Side-chain replacements in a minibinder against a leucine-rich repeat protein

The target is the leucine-rich repeat-containing N-terminal plant-type domain-containing protein from Maleae.

Target sequence: MMSTCPESAAFPSPTLLGNESDHLALLDFKKRITEDPLSVMSSWNHSIHFCSWVGITCHRATQRVLILDLEDKQLVGSIPPSIGNLTRLIEISLGINEFHGEIPQELGRLRNLESLNLSFNSLGGKIPTNMSHCTQLRFLDLYSNKIIGSIPRQLSSWLSLTVLQLGKNNLSGTIPGWIGNFSSLRSLRLARNNFQGSIPNELGHITTLKIFLVGENNLSED

Starting binder sequence: MPLPIIQIKPNTFYLDMPDGRLKKVKVDPEALEKIREAGDEPVEVEIEGEKYILDPKLYFEEER

The two are predicted to dock like this:
């Protein structure tokens, strides 16, 4: 016996509106792919729900996108600002591709983001300061890109960070002492950049730190 | 050469690959026990169907 309640049918749920926003953001992401030699994006079509698309994992109950994983797919393209509309994202893995352009500031809208892997791409520009709003971030991997600038002080908000991999980029400036406040940090990898100055004493406060890589920089610590 | 393994959540691990990748893996309970039992010595374990030699000194779980 089916039963319906006027109250349950009165208005669209916030989840339903979010599903349409997620769908549109994924379509915009597909539009930014300019080369797809493995035909990965062919599964992103109208014949199946976007929660069944390759690389997409949704929450079962809400059908909101939680994971975007297109690692190692030989994709060429850019990361659109509309990625910030996938507001329930916990994990983004786009490593080992040919993504170019900048990391969008709109990643800062992803308040639930825990893991961001953009390693082995051709991304440029600076680390977005708006990512300070990703206060749940535990894992950041930007290894082997063309990122420039300094480590923004706004990122001191990442108090749950466990892994920070920024190696093999064009980062400059000093290694900030406030990284010493990352009391969950286990791996700090800054090798192969243009960092200068001395290693801050505050890093010795991180009792959890097991891996510290700073080689191939311009550091002056004796 | 033994690979470091990094735990960021109870069931979330990353292997530090020779080419610089941090590869996300699932470590089943049998493999985790082998890592714990190895102490400071390198240990061979199977993770997701592949065999690895791990350096357990870099594995950091909250041991109590």
């Amino acid at each position: 016996m089916m039963s319906t309640c006027p109250e349950s049918a009165a208005f669209p749920s916030p989840t339903l509106l979010g599903n349409e926003s997620d769908h549109l953001a994924l379509l915009d992401f597909k539009k930014r792919i300019t080369e797809d030699p493995l035909s990965v994006m062919s599964s992103w079509n109208h014949s199946i729900h976007f929660c069944s698309w390759v690389g997409i994992t949704c929450h079962r109950a809400t059908q909101r996108v939680l994971i975007l994983d297109l690692e190692d797919k030989q994709l060429v393209g850019s990361i659109p600002p509309s990625i910030g509309n996938l507001t329930r994202l916990i994990e983004i893995s786009l490593g080992i591709n040919e993504f170019h352009g900048e990391i969008p500031q709109e990643l800062g809208r992803l308040r639930n983001l825990e893991s961001l892997n953009l390693s082995f791409n051709s991304l440029g520009g600076k680390i977005p300061t708006n990512m300070s709003h990703c206060t749940q971030l535990r894992f950041l991997d930007l290894y082997s890109n063309k990122i420039i600038g300094s480590i923004p002080r706004q990122l001191s908000s990442w108090l749950s960070l466990t892994v920070l991999q920024l190696g093999k980029n064009n980062l400059s400036g000093t290694i900030p002492g406030w990284i010493g406040n990352f009391s969950s940090l286990r791996s700090l990898r800054l090798a192969r950049n243009n960092f200068q100055g001395s290693i801050p004493n505050e890093l010795g406060h991180i009792t959890t730190l097991k891996i510290f890589l700073v080689g191939e920089n311009n550091l002056s610590e004796d | 050469m033994p690979l470091p393994i990094i735990q960021i959540k109870p069931n979330t691990f990353y292997l530090d690959m020779p080419d610089g990748r941090l590869k996300k893996v699932k470590v089943d309970p049998e493999a985790l026990e082998k890592i714990r039992e190895a102490g400071d010595e390198p240990v061979e374990v199977e993770i997701e169907g592949e065999k690895y030699i791990l350096d357990p000194k870099l594995y950091f779980e909250e041991e109590r």

All structures and binding effects described here are computational predictions, and none comes from experiment.

The first variant, Glu62Lys, is predicted to be damaging. Glu62 lies in a binder loop and has no steady contact with the target, yet the charge reversal leaves the binder without a reliable pose. The contacts do not explain this, and the starting design remains the current lead.

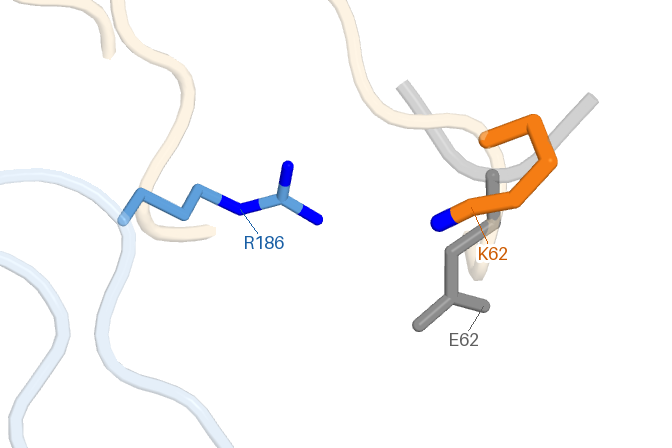
Glu62Lys near target Arg186, with the old side chain in gray, the new one in orange and target residues in blue. These views use one predicted model apiece and draw its polar contacts as dashes; only those that persist from model to model count as bonds in the text.

Pro4Asp, Ile6Leu and Asp16Tyr together are predicted to destabilize the complex severely. In the current lead, loop residue Pro4 makes no lasting contact, Ile6 in the first strand rests against target Ile211, and Asp16 in the second strand forms a salt bridge with target Arg189. The variant cannot be placed with confidence. Tyrosine lacks the charge for that bridge, a plausible cause, although the replacements cannot be judged separately.

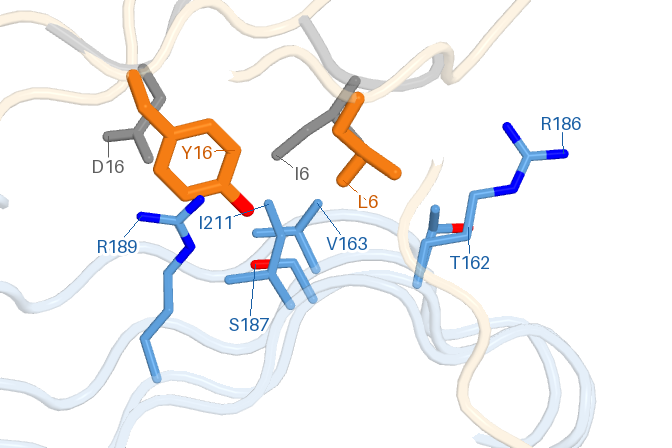
Ile6Leu and Asp16Tyr laid onto the earlier pose, with target Val163, Arg189 and Ile211.

With Leu22Gln, the binder is predicted to bind much more weakly. Leu22, in the third strand, lies against target Phe139 and Arg189, and with glutamine no dependable pose emerges. An aromatic ring and the hydrocarbon stem of an arginine suit a nonpolar partner, so a polar amide is probably costly to bury here.

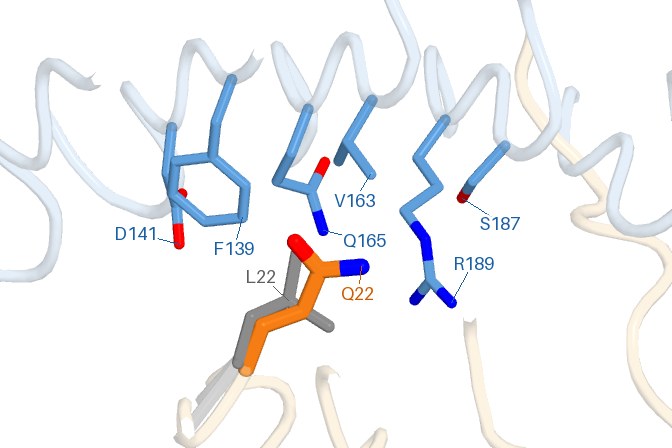
Leu22Gln laid onto the earlier pose, with target Phe139, Gln165 and Arg189.

The combination of Leu58Phe, Tyr59Phe and Glu61Asp, all in the binder's C-terminal loop, is predicted to be advantageous. Leu58 only grazes target Lys210, whereas Phe58 settles against both Lys210 and Ile211. Positions 59 and 61 have no steady contact before or after. The broader nonpolar surface at 58 may account for the gain, but it is not tested alone. This variant becomes the current lead.

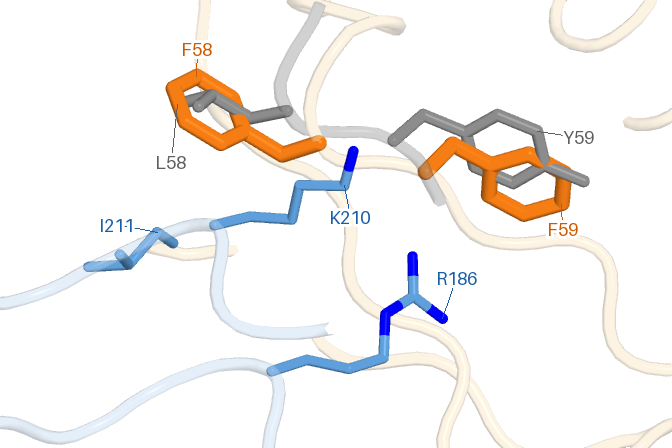
Leu58Phe and Tyr59Phe with target Arg186, Lys210 and Ile211.

Ile8Phe, in the first strand, is inferior by the score. Both residues make a backbone hydrogen bond to target Arg138 and touch Phe139, but the ring gives up target Thr162 and lies against Glu114, Ser115 and Arg138. Elsewhere, binder Arg21 leaves target Phe120, and binder Phe60 loses its backbone hydrogen bond to target Arg186. In this pose, the ring seems to be accommodated at the expense of other contacts, and it is not kept.

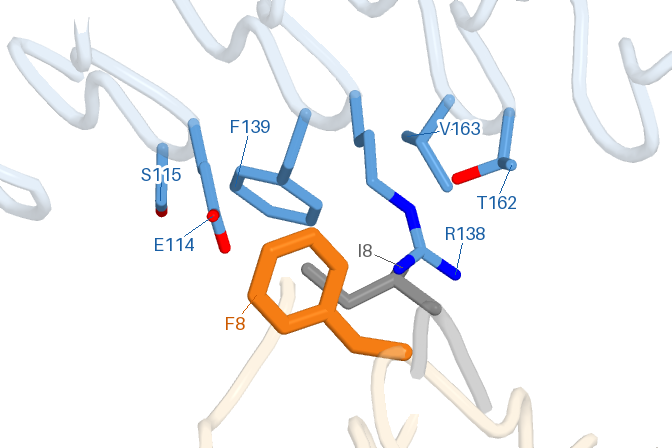
Ile8Phe with target Glu114, Ser115, Arg138, Phe139 and Thr162.

A variant carrying Ile6Tyr, Asp16Trp and Lys24His is predicted to be highly damaging. In the current lead, Ile6 sits lightly among target Val163, Ser187, Arg189 and Ile211, Asp16 pairs with Arg189, and third-strand Lys24 pairs with target Glu91. The variant has no trustworthy pose. It adds bulky rings and removes the charges behind both salt bridges, and either change could contribute.

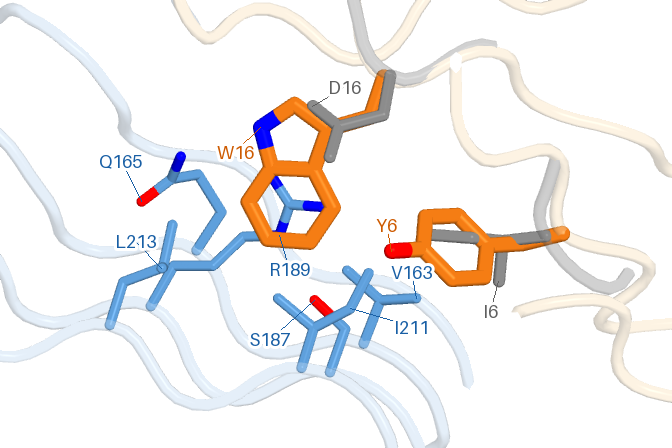
Asp16Trp and Ile6Tyr laid onto the earlier pose, with target Val163, Arg189 and Ile211.

Ile5Tyr with Lys9Asp, both in the first strand, is predicted to stabilize the complex. Ile5 has no steady contact, while Tyr5 makes a backbone hydrogen bond to target Lys210. Reversing the charge at 9 exchanges a salt bridge with target Glu114 for one with Arg138, and the pose shifts. Binder Ile6 gains target Ser187, and binder Phe59 meets Ile211 and bonds backbone to backbone with Lys210. In return, Ile8 leaves target Phe139, Phe58 leaves Ile211, and binder Tyr14 loses its hydrogen bond to target Ser115. The new seating appears to be worth these losses, though neither replacement can take sole credit. Both pass into the current lead.

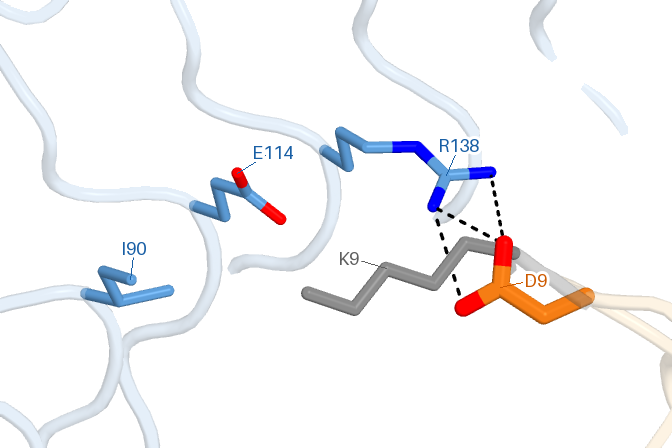
Lys9Asp with target Ile90, Glu114 and Arg138.

The pair Lys24His and Phe58Asp is predicted to bind more weakly. Histidine, shorter than lysine and mostly uncharged, loses the salt bridge to target Glu91 and finds no other partner. Asp58 still touches target Lys210, while binder Phe59 moves from target Ile211 to Leu213. The broken bridge and the smaller nonpolar surface at 58 are both reasonable explanations, and the current lead stands.

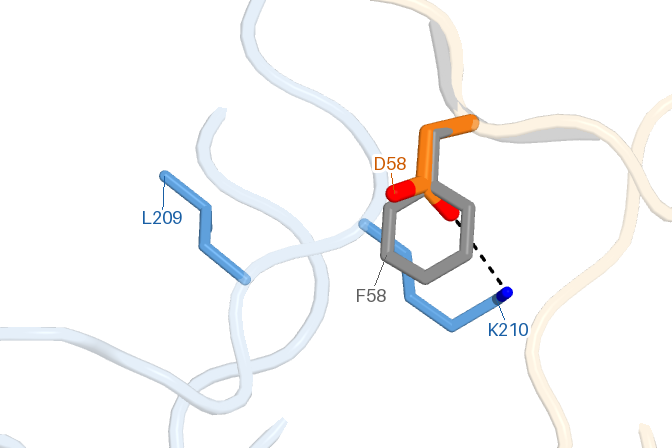
Phe58Asp with target Leu209 and Lys210.

Phe60Tyr and Arg64Tyr, both in the C-terminal loop, give a variant far inferior by the score. Phe60 nestles against target Leu209, Lys210 and Phe212, but Tyr60 touches Ile211 instead, perhaps because its hydroxyl fits the original site poorly. Tyr64 loses the salt bridge that arginine makes with target Glu221. Binder Tyr14 regains its bond to target Ser115, but Tyr5, Phe58 and Phe59 all lose their links to Lys210, suggesting that this edge of the interface comes loose.

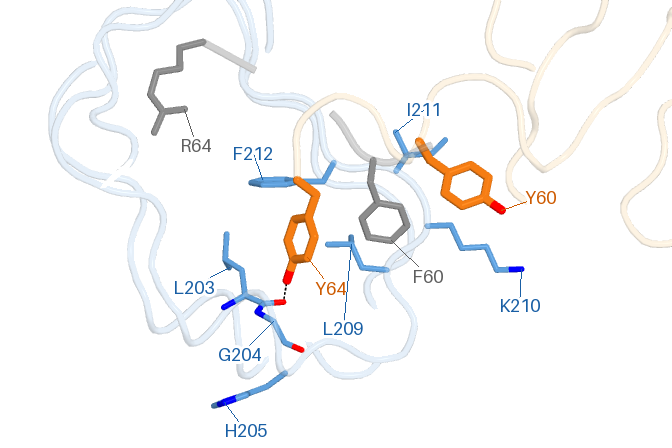
Arg64Tyr and Phe60Tyr, with the old binder laid onto the new pose, near target Leu209, Lys210, Ile211 and Phe212.

Introducing Ile6Leu, Asp19Phe and Phe58Tyr is predicted to destabilize the complex greatly. Ile6 fits among target Val163, Ser187, Lys210 and Ile211, whereas the differently branched leucine lies against Arg186. Loop residue 19 only brushes target Phe120, and as phenylalanine also Tyr143, while Tyr58 loses hold of Lys210. The pose shifts, giving binder Arg21 a salt bridge with target Glu71 but separating Tyr5 from Lys210, Ile8 from target Thr162 and Leu22 from target Gln165. Poorer seating of the first strand may underlie the result.

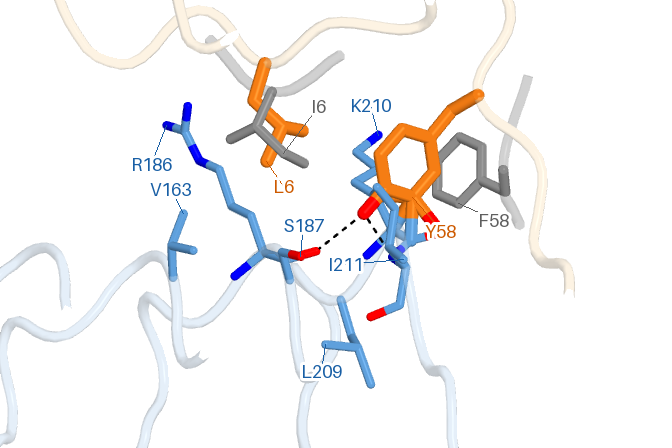
Ile6Leu and Phe58Tyr with target Val163, Arg186, Ser187, Lys210 and Ile211.

Tyr5Glu, Pro56Trp and Glu63Met are jointly predicted to be very damaging. In the current lead, Tyr5 makes its backbone bond to target Lys210, and in the loop Pro56 skims Lys210 and Glu63 skims target Gly215 and Glu216. No convincing pose is found for the variant. Losing the tyrosine ring or the rigidity of proline might matter, but these light contacts do not identify a cause.

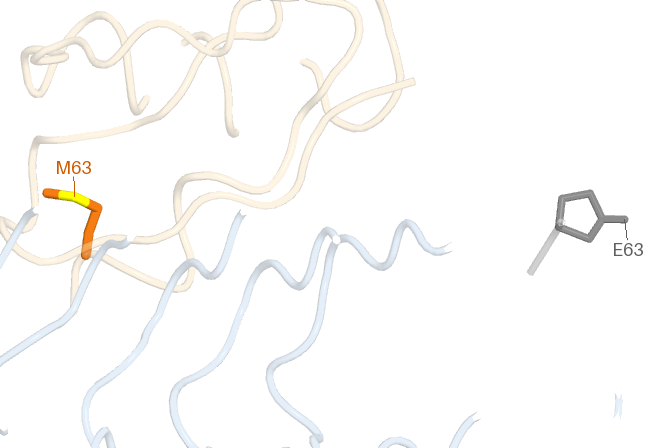
Glu63Met laid onto the earlier pose, with no target residue close enough to be drawn.

On its own, Phe58Tyr is predicted to be tolerated, with essentially no change. Tyrosine keeps the contact with target Lys210 and adds Leu209, so this site apparently has room for a hydroxyl. The earlier large loss with Ile6Leu and Asp19Phe is therefore unlikely to come from Tyr58 alone. The current lead retains phenylalanine.

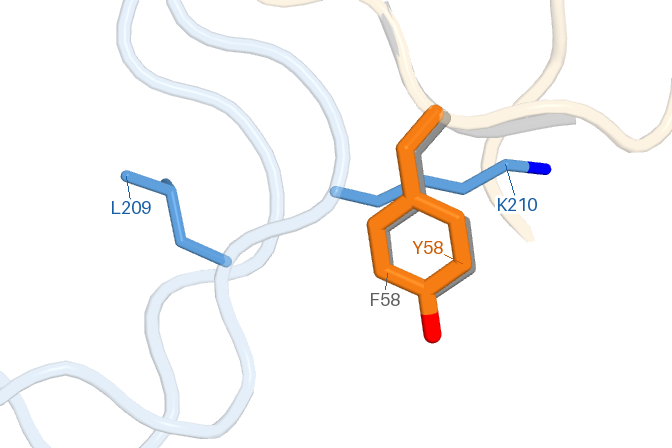
Phe58Tyr with target Leu209 and Lys210.

The variant with Arg21Lys, Phe59Leu and Phe60Trp is predicted to bind far more weakly. In the current lead, Arg21 lies across target Ile96 and Phe120. Phe59 touches target Ile211 and bonds backbone to backbone with Lys210 and Phe212, and Phe60 meets Leu209, Lys210 and Phe212. After the replacements the pose is uncertain. Each preserves charge or hydrophobicity, so shape probably matters in at least one of these positions.

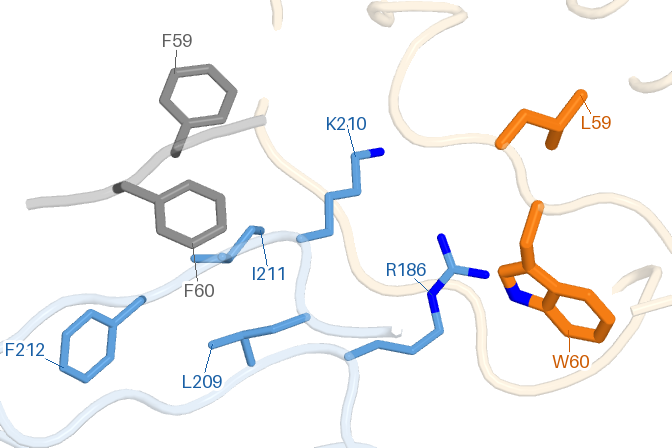
Phe60Trp and Phe59Leu laid onto the earlier pose, with target Leu209, Lys210, Ile211 and Phe212.

Asp16Glu is markedly inferior by the score. Glutamate keeps the salt bridge with target Arg189 and also lies against that residue, but binder Phe60 loses target Leu209 and Lys210. The extra methylene may force the partners to adjust their spacing, at a cost to the C-terminal loop. A negative charge alone does not seem to be enough at 16.

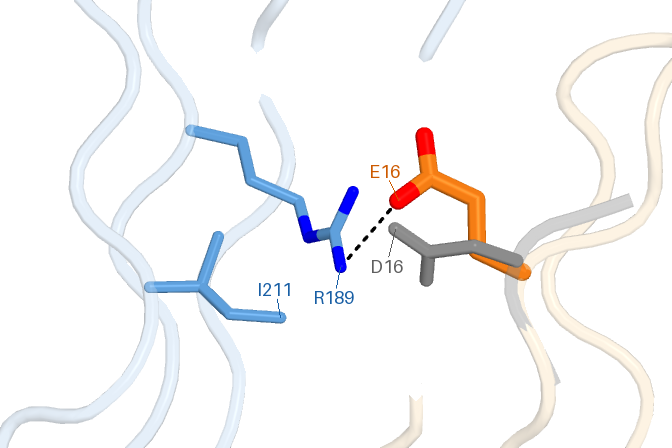
Asp16Glu with target Arg189 and Ile211.

Glu63Gln is predicted to be neutral. Glutamate makes only glancing contact with target Gly215 and Glu216, and glutamine does the same while also brushing Val214. The charge at this peripheral position appears to matter little, and the current lead is unchanged.

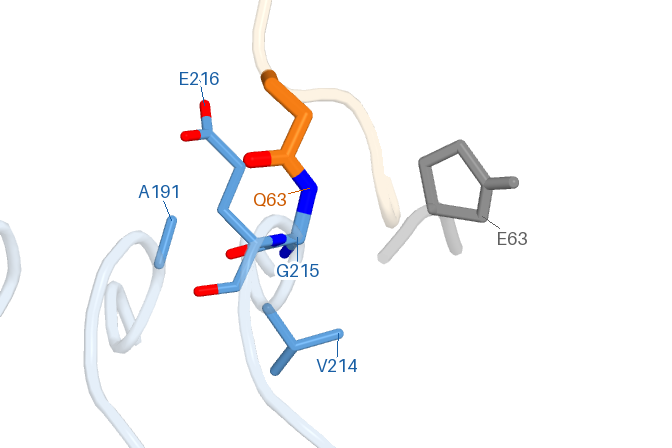
Glu63Gln, with the old binder laid onto the new pose, near target Val214, Gly215 and Glu216.

Ile8Phe, now made in the binder carrying Tyr5 and Asp9, is predicted to stabilize the complex substantially. Ile8 makes the backbone bond to target Arg138 and touches Arg138 and Thr162. Phenylalanine keeps all of this and extends to target Phe139 and Val163. In the earlier background the ring lay toward Glu114 and Ser115 and gave up Thr162, so the shifted pose seems to let it fill a largely nonpolar patch without that sacrifice. A replacement's value can thus depend on its neighbors. This variant becomes the current lead.

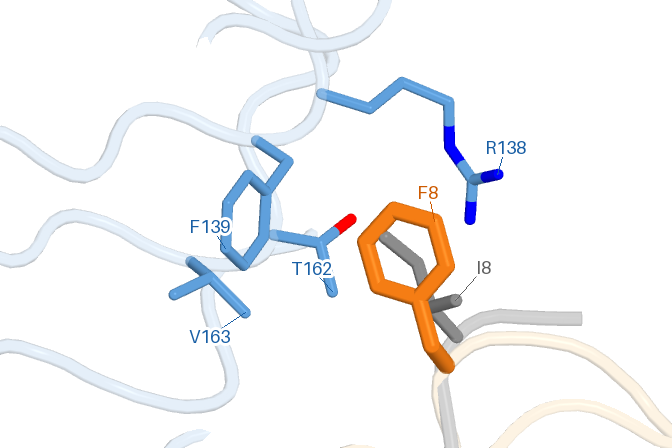
Ile8Phe with target Arg138, Phe139, Thr162 and Val163.

Tyr5His combined with Glu62Phe is predicted to be strongly damaging. In the current lead, Tyr5 has its backbone bond to target Lys210 and Glu62 just reaches target Phe212. The variant yields no reliable pose, which these contacts do not readily explain. The loss echoes those with Glu62Lys and the combination containing Tyr5Glu, so either replacement could be responsible.

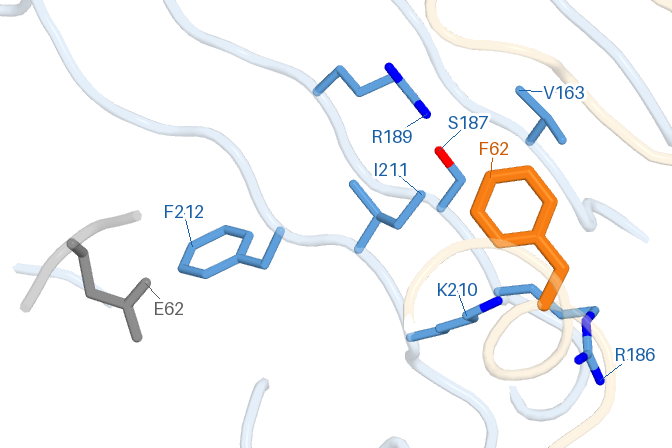
Glu62Phe laid onto the earlier pose, with target Lys210, Ile211 and Phe212.

The best design overall carries Ile5Tyr, Ile8Phe, Lys9Asp, Leu58Phe, Tyr59Phe and Glu61Asp. It is far superior to the start by the score, and its interface is predicted with confidence.

Final binder sequence: MPLPYIQFDPNTFYLDMPDGRLKKVKVDPEALEKIREAGDEPVEVEIEGEKYILDPKFFFDEER

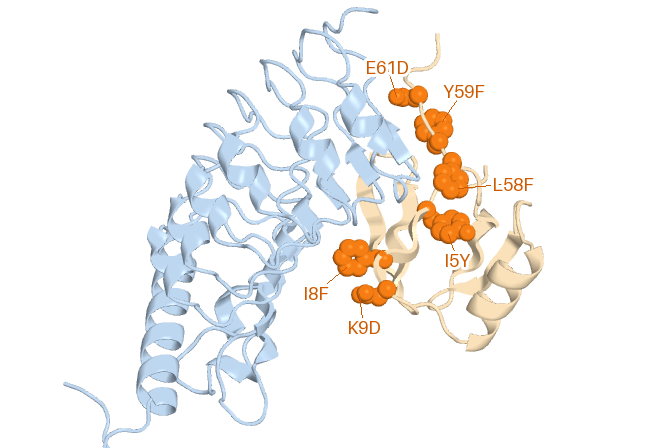
The final complex, with the target in pale blue, the binder in pale orange and side chains that differ from the start as orange spheres.

For this target, the predictions favor a nonpolar center flanked by matched charges. The binder's first strand makes backbone hydrogen bonds from positions 5, 7 and 8 to target Lys210, Arg186 and Arg138. It does best with isoleucine at 6 against target Val163 and Ile211 and, once Tyr5 and Asp9 are present, phenylalanine at 8 against Arg138, Phe139, Thr162 and Val163. Binder Tyr14 and Leu22 also cover Phe139, and Arg21 lies over target Ile96 and Phe120. The favored charges are aspartate at 9 for target Arg138, aspartate at 16 for Arg189 and lysine at 24 for Glu91.

In the C-terminal loop, the predictions favor phenylalanine or tyrosine at 58 and phenylalanine at 59 and 60, along target Leu209 to Phe212. Binder Phe59 and Asp61 bond to the target backbone there, and Asp61 also touches Leu213. The clearest things to avoid are a polar amide at 22, a longer acid at 16 and a positive charge at 62. Changes at 6, 21, 24 and 60, and moves away from Tyr5 or Phe59, fare poorly only in combinations, so the evidence against them is less direct.